Q: The target is a four helix bundle protein from Cyclobacteriaceae.

Target sequence: MKNIIVEKTFEFSIKILDSYFYLQSKHHYKLAEQIVKSGTSIGANVVEAQVAQSLKDFISKLEIASKEARETDYWLSLFDREELLQPFEGYCFLKSEIGEIIKILNSIIISFKRKLKTH

Starting minibinder sequence: GLSPEERAKLREEFFKIIIELLKDLQKDFREARDKYGASSKEKRKEVRDDYKLRLEAYYSFKPMAGPSTSENAKEIEKLVKEILKEIEAFQ

Computed backbone of the complex, before any changes:
Amino acid sequence: MKNIIVEKTFEFSIKILDSYFYLQSKHHYKLAEQIVKSGTSIGANVVEAQVAQSLKDFISKLEIASKEARETDYWLSLFDREELLQPFEGYCFLKSEIGEIIKILNSIIISFKRKLKTH
Amino acid sequence: GLSPEERAKLREEFFKIIIELLKDLQKDFREARDKYGASSKEKRKEVRDDYKLRLEAYYSFKPMAGPSTSENAKEIEKLVKEILKEIEAFQ
């Protein structure tokens, strides 16, 4: 029962929580809220896709996860500053991993949409 | 919601799509192998690692979890082994 995208997004979410607490410790409360909300939603939607009731539902959940991943990537890029996440131990992992997550999600979504024919 | 028969049918539809994804991946890998055959050792490793990750992502997805002994499940297993063998041979 090994699903690489479920595992990758779960590990990502753990590190996102660490970044949230880091930003809070630097009194960047509203910024911390932005990244934790989008960053943890990725894995949540990937998990929801595991119990999809249809191919259309499956694609829909992954599209939401992809949208949240792109938003998180945006915040991570914006937070590449000394006063924000640049000194955070996990920043390089987050920045690298979000790119891989987006690539995997998009590949699956595009391929499934191409094979799914609407009638 | 779904009956056991409906769930089995949905699972087979997912398997058919996975088979198509794996065949496309295999074709894409063979093209990449030809394109980067003369590249550096580091570039060849990057190609191998990228395709291994994509391979694992595709065949490990199981949104309709449950046992399957179907011919499609067997084809998936065969394709995964074949593709992995080709990737590992690309040194």

A: All structures and binding outcomes here are predictions, with no measurements behind them.

Q: What does the first step, p.Phe14Met in the binder's first helix, do?

A: Computed binding stays about level, so the starting design remains the template, the best design so far on which each step builds. Phe14 rests against target Leu55, Phe58 and Phe112. Methionine, also hydrophobic, keeps Leu55 and Phe58, which suggests that reaching Phe112 from here is dispensable.

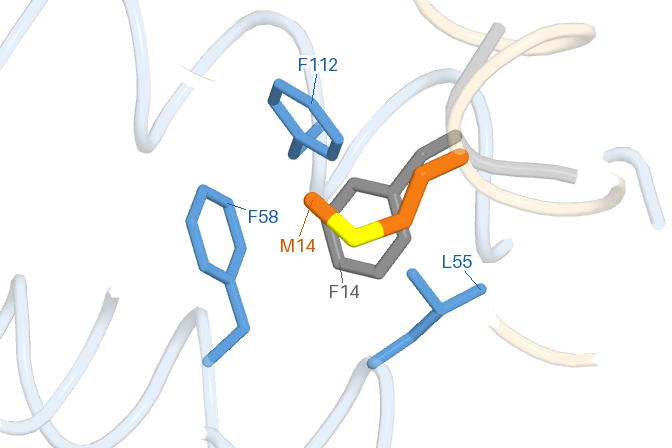
Binder p.Phe14Met, with the old side chain in gray, the new one in orange, and target Leu55, Phe58 and Phe112 in blue. Throughout, dashed lines are the polar contacts of just the one model drawn; only those that persist from model to model count as bonds in the text.

Q: And p.Leu21Ser, further along that helix?

A: It is predicted to be harmless but brings no gain, and the template keeps leucine. Leu21 lies against target Ser111 and Phe112, whereas the small, polar serine only grazes Ser111 and Lys115. Elsewhere, binder Leu10 gains contact with target Gln53, and binder Glu20 loses its salt bridge to target Lys115. These changes may offset one another.

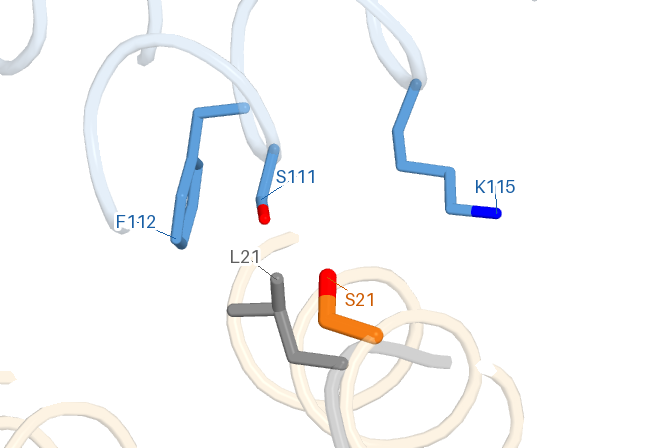
Binder p.Leu21Ser beside target Ser111, Phe112 and Lys115.

Q: How does p.Leu21Gln compare?

A: This replacement is predicted to impair binding. The variant has no reliably modelled pose, so the fate of leucine's contacts with target Ser111 and Phe112 is unknown. Since serine is tolerated, polarity alone is an unlikely cause; glutamine's greater length may matter.

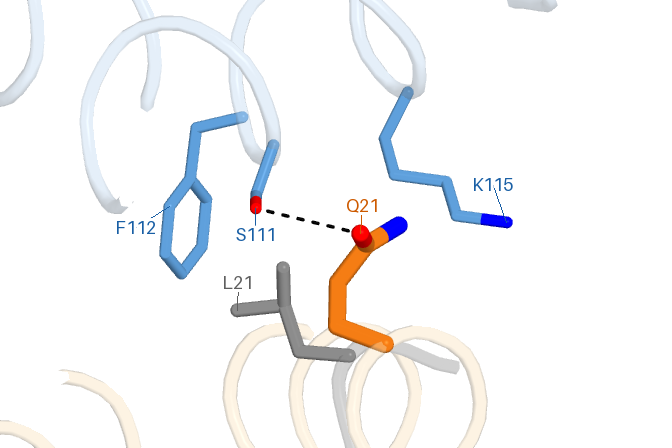
Binder p.Leu21Gln with target Ser111, Phe112 and Lys115.

Q: What about p.Leu2Val, in the loop at the binder's start?

A: Computed binding goes down, and Leu2 stays. Leucine only brushes target Gln53, and the valine variant cannot be placed on the target with confidence. So faint a contact does not explain the loss.

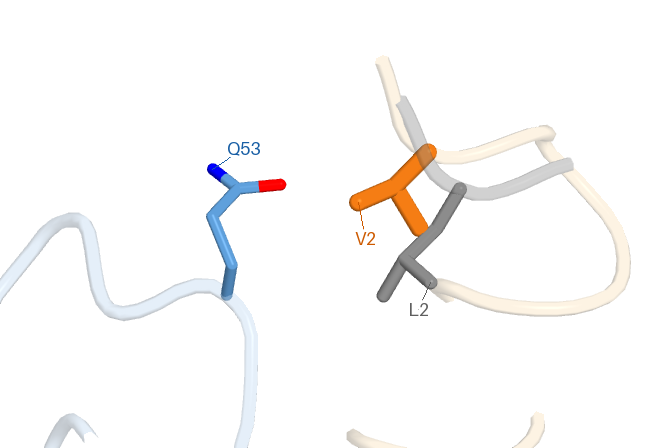
Binder p.Leu2Val near target Gln53.

Q: Back in the first helix, what comes of p.Ile17Trp?

A: It is predicted to be harmful. Ile17 sits against target Phe112 and Lys115, and with tryptophan no dependable arrangement of the complex emerges. The broad indole ring may be too large for a space that accommodates isoleucine.

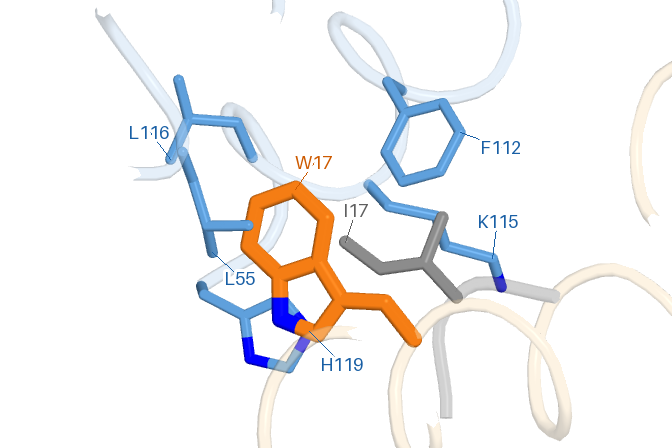
Binder p.Ile17Trp among target Leu55, Phe112, Lys115, Leu116 and His119.

Q: What happens with p.Pro63Leu, in the binder's second helix?

A: Computed binding goes up, and this variant becomes the template. Pro63 touches target Phe58, while leucine instead meets Lys2 and Asn3 in the target's opening loop. Binder Glu56 also gains contact with target Ile4, and binder Met64 with target Ala49 and Gln50. Proline restricts the backbone and lacks the amide hydrogen used in helical hydrogen bonds, so replacing it may let this stretch settle more favorably.

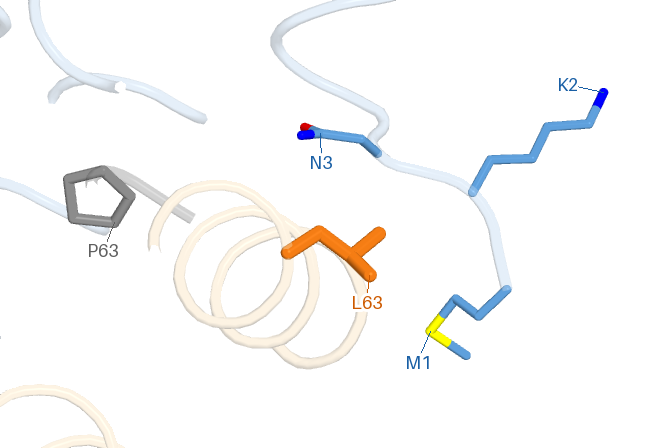
Binder p.Pro63Leu with target Met1, Lys2 and Asn3, the old binder superimposed on the new pose.

Q: With Leu63 in place, how does p.Phe14Arg fare?

A: Predicted binding is essentially unchanged, and Phe14 is retained. Like methionine, arginine keeps target Leu55 and Phe58 but gives up Phe112. Binder Arg7 also loses its hydrogen bond to the backbone of target Ala52. The carbon stretch of the new arginine plausibly supplies enough packing to stand in for the ring.

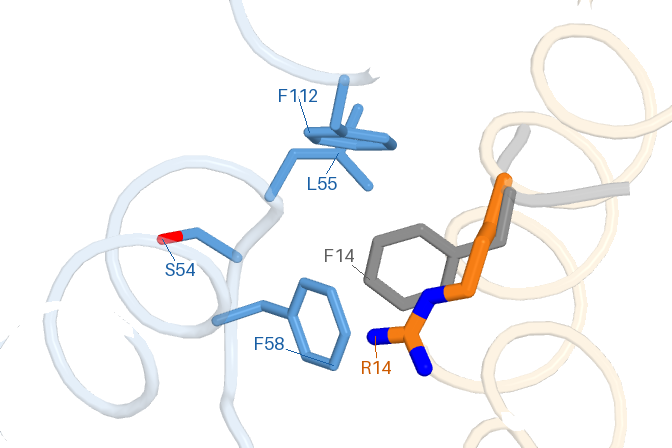
Binder p.Phe14Arg alongside target Ser54, Leu55, Phe58 and Phe112.

Q: And p.Arg7Leu, early in the first helix?

A: That step is predicted to impair binding. Arg7 donates a hydrogen bond to the backbone of Ala52 in a target loop. Leucine's side chain cannot do so and finds no lasting contact. The missing bond may contribute, but it also disappears in the previous step without a net penalty, so it may not be the whole explanation.

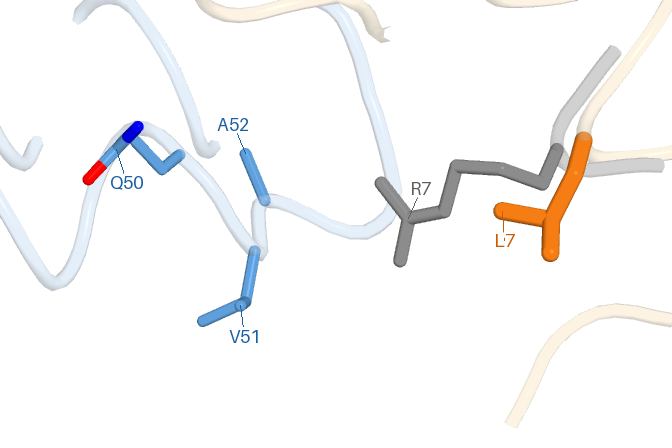
Binder p.Arg7Leu near target Gln50, Val51 and Ala52.

Q: What does p.Glu56Ala do in the second helix?

A: It lowers computed binding. Alanine still touches target Met1 and Ile4, as glutamate does, but binder Met64 loses contact with target Ala49. Glutamate's reach or charge may help position this part of the binder in a way that a methyl group cannot.

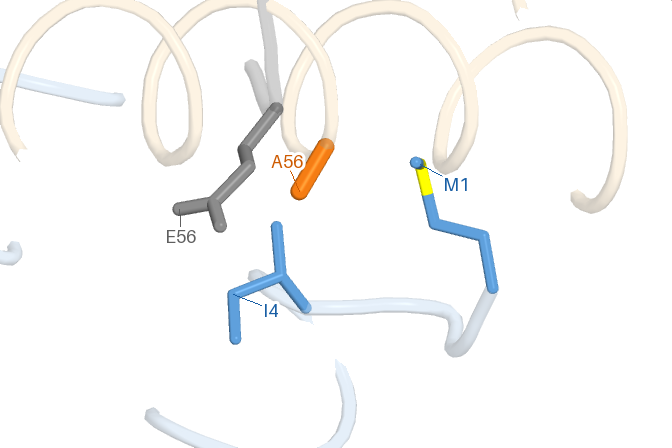
Binder p.Glu56Ala beside target Met1 and Ile4.

Q: How about p.Glu56Tyr at the same position?

A: Computed binding falls sharply. Glutamate lies against target Met1 and Ile4, but the tyrosine variant yields no trustworthy pose to compare with it. A rigid aromatic ring may fit poorly there, although that is only an inference.

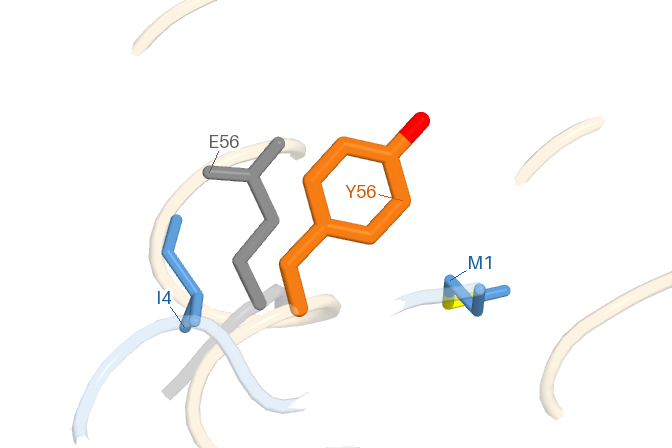
Binder p.Glu56Tyr with target Met1 and Ile4.

Q: Returning to the first helix, what is the result of p.Leu21Phe?

A: It is predicted to be very harmful. In this template Leu21 contacts target Ser111 and Lys115; with phenylalanine, the binder's placement becomes uncertain. Taken with the serine and glutamine results, this suggests limited room for side chains that extend farther than leucine.

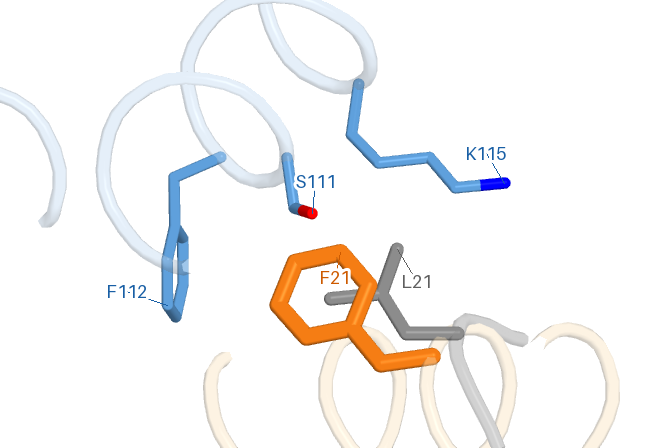
Binder p.Leu21Phe near target Ser111, Phe112 and Lys115.

Q: What about p.Glu56Met?

A: Binding is predicted to weaken, so Glu56 stays. Methionine has a similar reach to glutamate and preserves the contacts with target Met1 and Ile4, which leaves the drop unexplained by contacts. Alanine, tyrosine and methionine all remove a negative charge, so the carboxylate may matter, though no salt bridge is modelled for it.

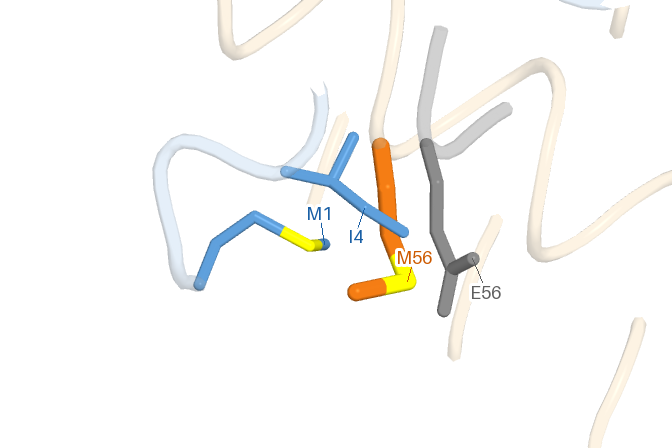
Binder p.Glu56Met alongside target Met1 and Ile4.

Q: And p.Leu21Ile?

A: This replacement is predicted to improve binding and joins Leu63 in the template. Isoleucine keeps leucine's contacts with target Ser111 and Lys115 and adds Phe112. On the binder's second helix, Ala57 now meets target Ile104, while Tyr58 forms a hydrogen bond with target Ser107 and leans on target Ile108. Isoleucine is the same size as leucine but branches closer to the backbone, so shape probably accounts for the better fit.

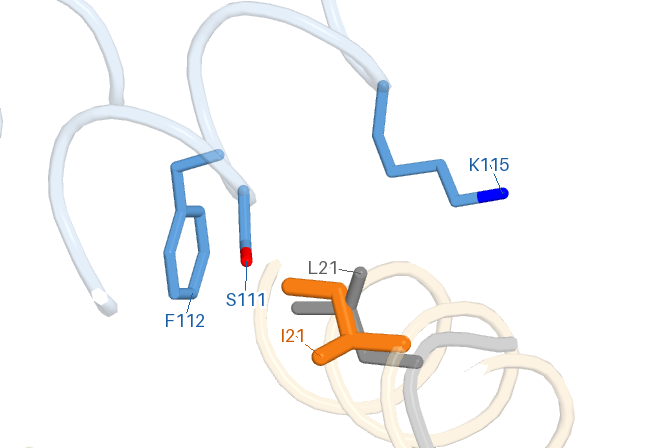
Binder p.Leu21Ile beside target Ser111, Phe112 and Lys115.

Q: What does p.Glu20His do next door?

A: Computed binding goes down. In this template Glu20 lies along target Lys115 and forms a hydrogen bond with target His119. Histidine retains the Lys115 contact but loses the bond, perhaps because its ring cannot present an acceptor where the flexible glutamate does.

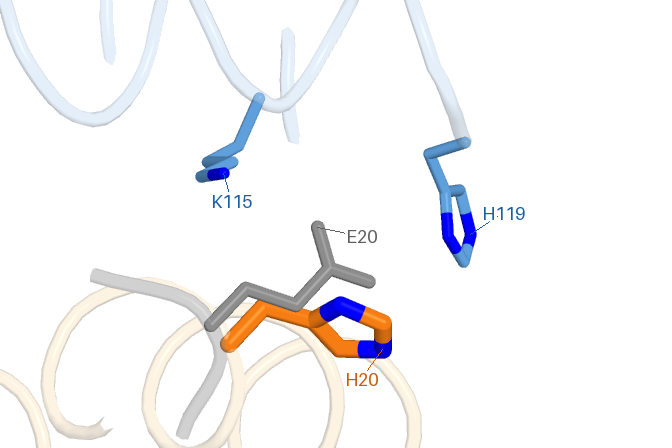
Binder p.Glu20His with target Lys115 and His119.

Q: How does p.Glu20Asn fare?

A: It too is predicted to be harmful, and Glu20 remains. Asparagine, shorter and neutral, touches target Lys115 without bonding to His119. Binder Ala57 also loses target Ile104, and binder Ser60 loses a hydrogen bond to the backbone of target Ile5. Both replacements at position 20 point to a preference for glutamate's length and charge.

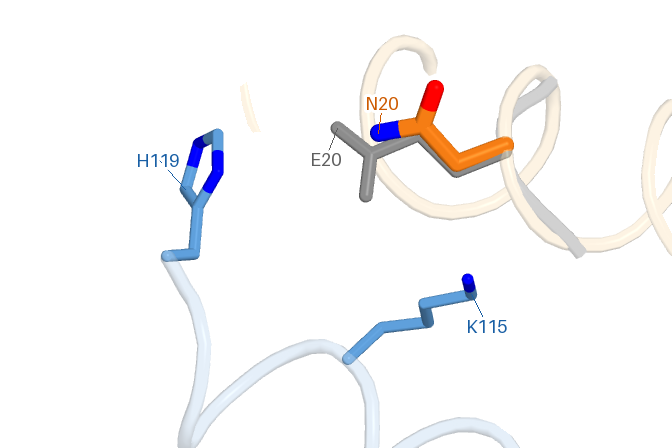
Binder p.Glu20Asn near target Lys115 and His119.

Q: What comes of p.Phe61Ala, in the second helix?

A: Computed binding rises greatly, making this the new template. Phe61 contacts target Ile5, Phe58, Leu62 and Ile108, whereas alanine touches only Phe112. Binder Met64 takes up target Ile5 and Phe58 and leaves Ala49. Binder Tyr58 now rests against target Ser107, giving up its hydrogen bond there and its contact with Ile108. The ring may have been holding the helices apart despite its hydrophobic contacts, and removing it may let flexible Met64 cover part of the same patch.

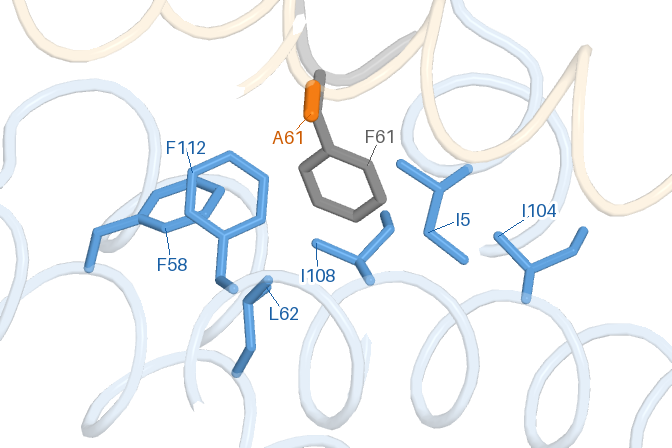
Binder p.Phe61Ala among target Ile5, Phe58, Leu62, Ile104, Ile108 and Phe112.

Q: Which variant ranks highest overall?

A: The one carrying p.Pro63Leu, p.Leu21Ile and p.Phe61Ala. Its predicted binding is far better than that of the starting design, and its interface is modelled with confidence.

Final sequence: GLSPEERAKLREEFFKIIIEILKDLQKDFREARDKYGASSKEKRKEVRDDYKLRLEAYYSAKLMAGPSTSENAKEIEKLVKEILKEIEAFQ

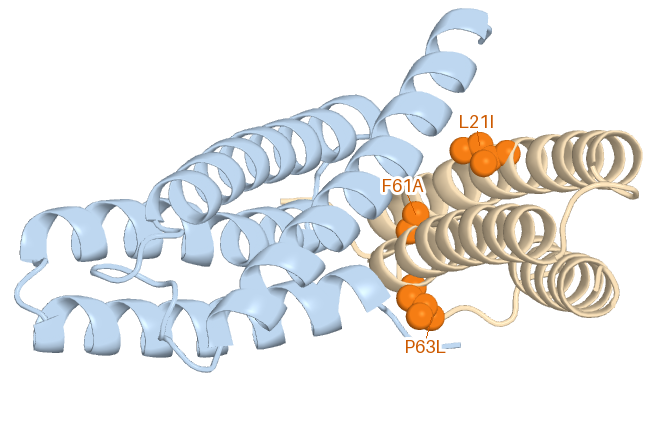
The whole final complex, with the target in pale blue, the binder in pale orange, and side chains that differ from the start as orange spheres.

Q: What does this target want from a binder?

A: On the binder's first helix, the predictions favor a hydrophobic face, with Phe14, Ile17, Ile18 and Ile21 together covering target Leu55, Phe58 and Phe112. Position 14 also accepts methionine or arginine, while position 21 does best with isoleucine among the residues compared. Polar side chains flank this face: binder Arg7 bonds to the backbone of target Ala52, binder Glu20 bonds to target His119, and binder Asp24, which no step varies, forms a salt bridge with target Lys115.

On the second helix, they favor a small alanine at 61, leucine over proline at 63, and glutamate at 56. In the final model, binder Leu53 and Ala57 meet target Ile104, binder Tyr58 bonds to target Ser111, binder Ser60 bonds to target Asn3 and the backbone of Ile4 and Ile5, and binder Met64 covers target Ile5, Gln50 and Phe58. Those roles rest on modelled contacts alone.

The predictions argue against valine at binder position 2, glutamine at 21, and giving up Arg7, Glu20 or Glu56. Above all, they disfavor bulky aromatic rings at binder positions 17, 21, 56 and 61, even where the neighboring target surface is hydrophobic.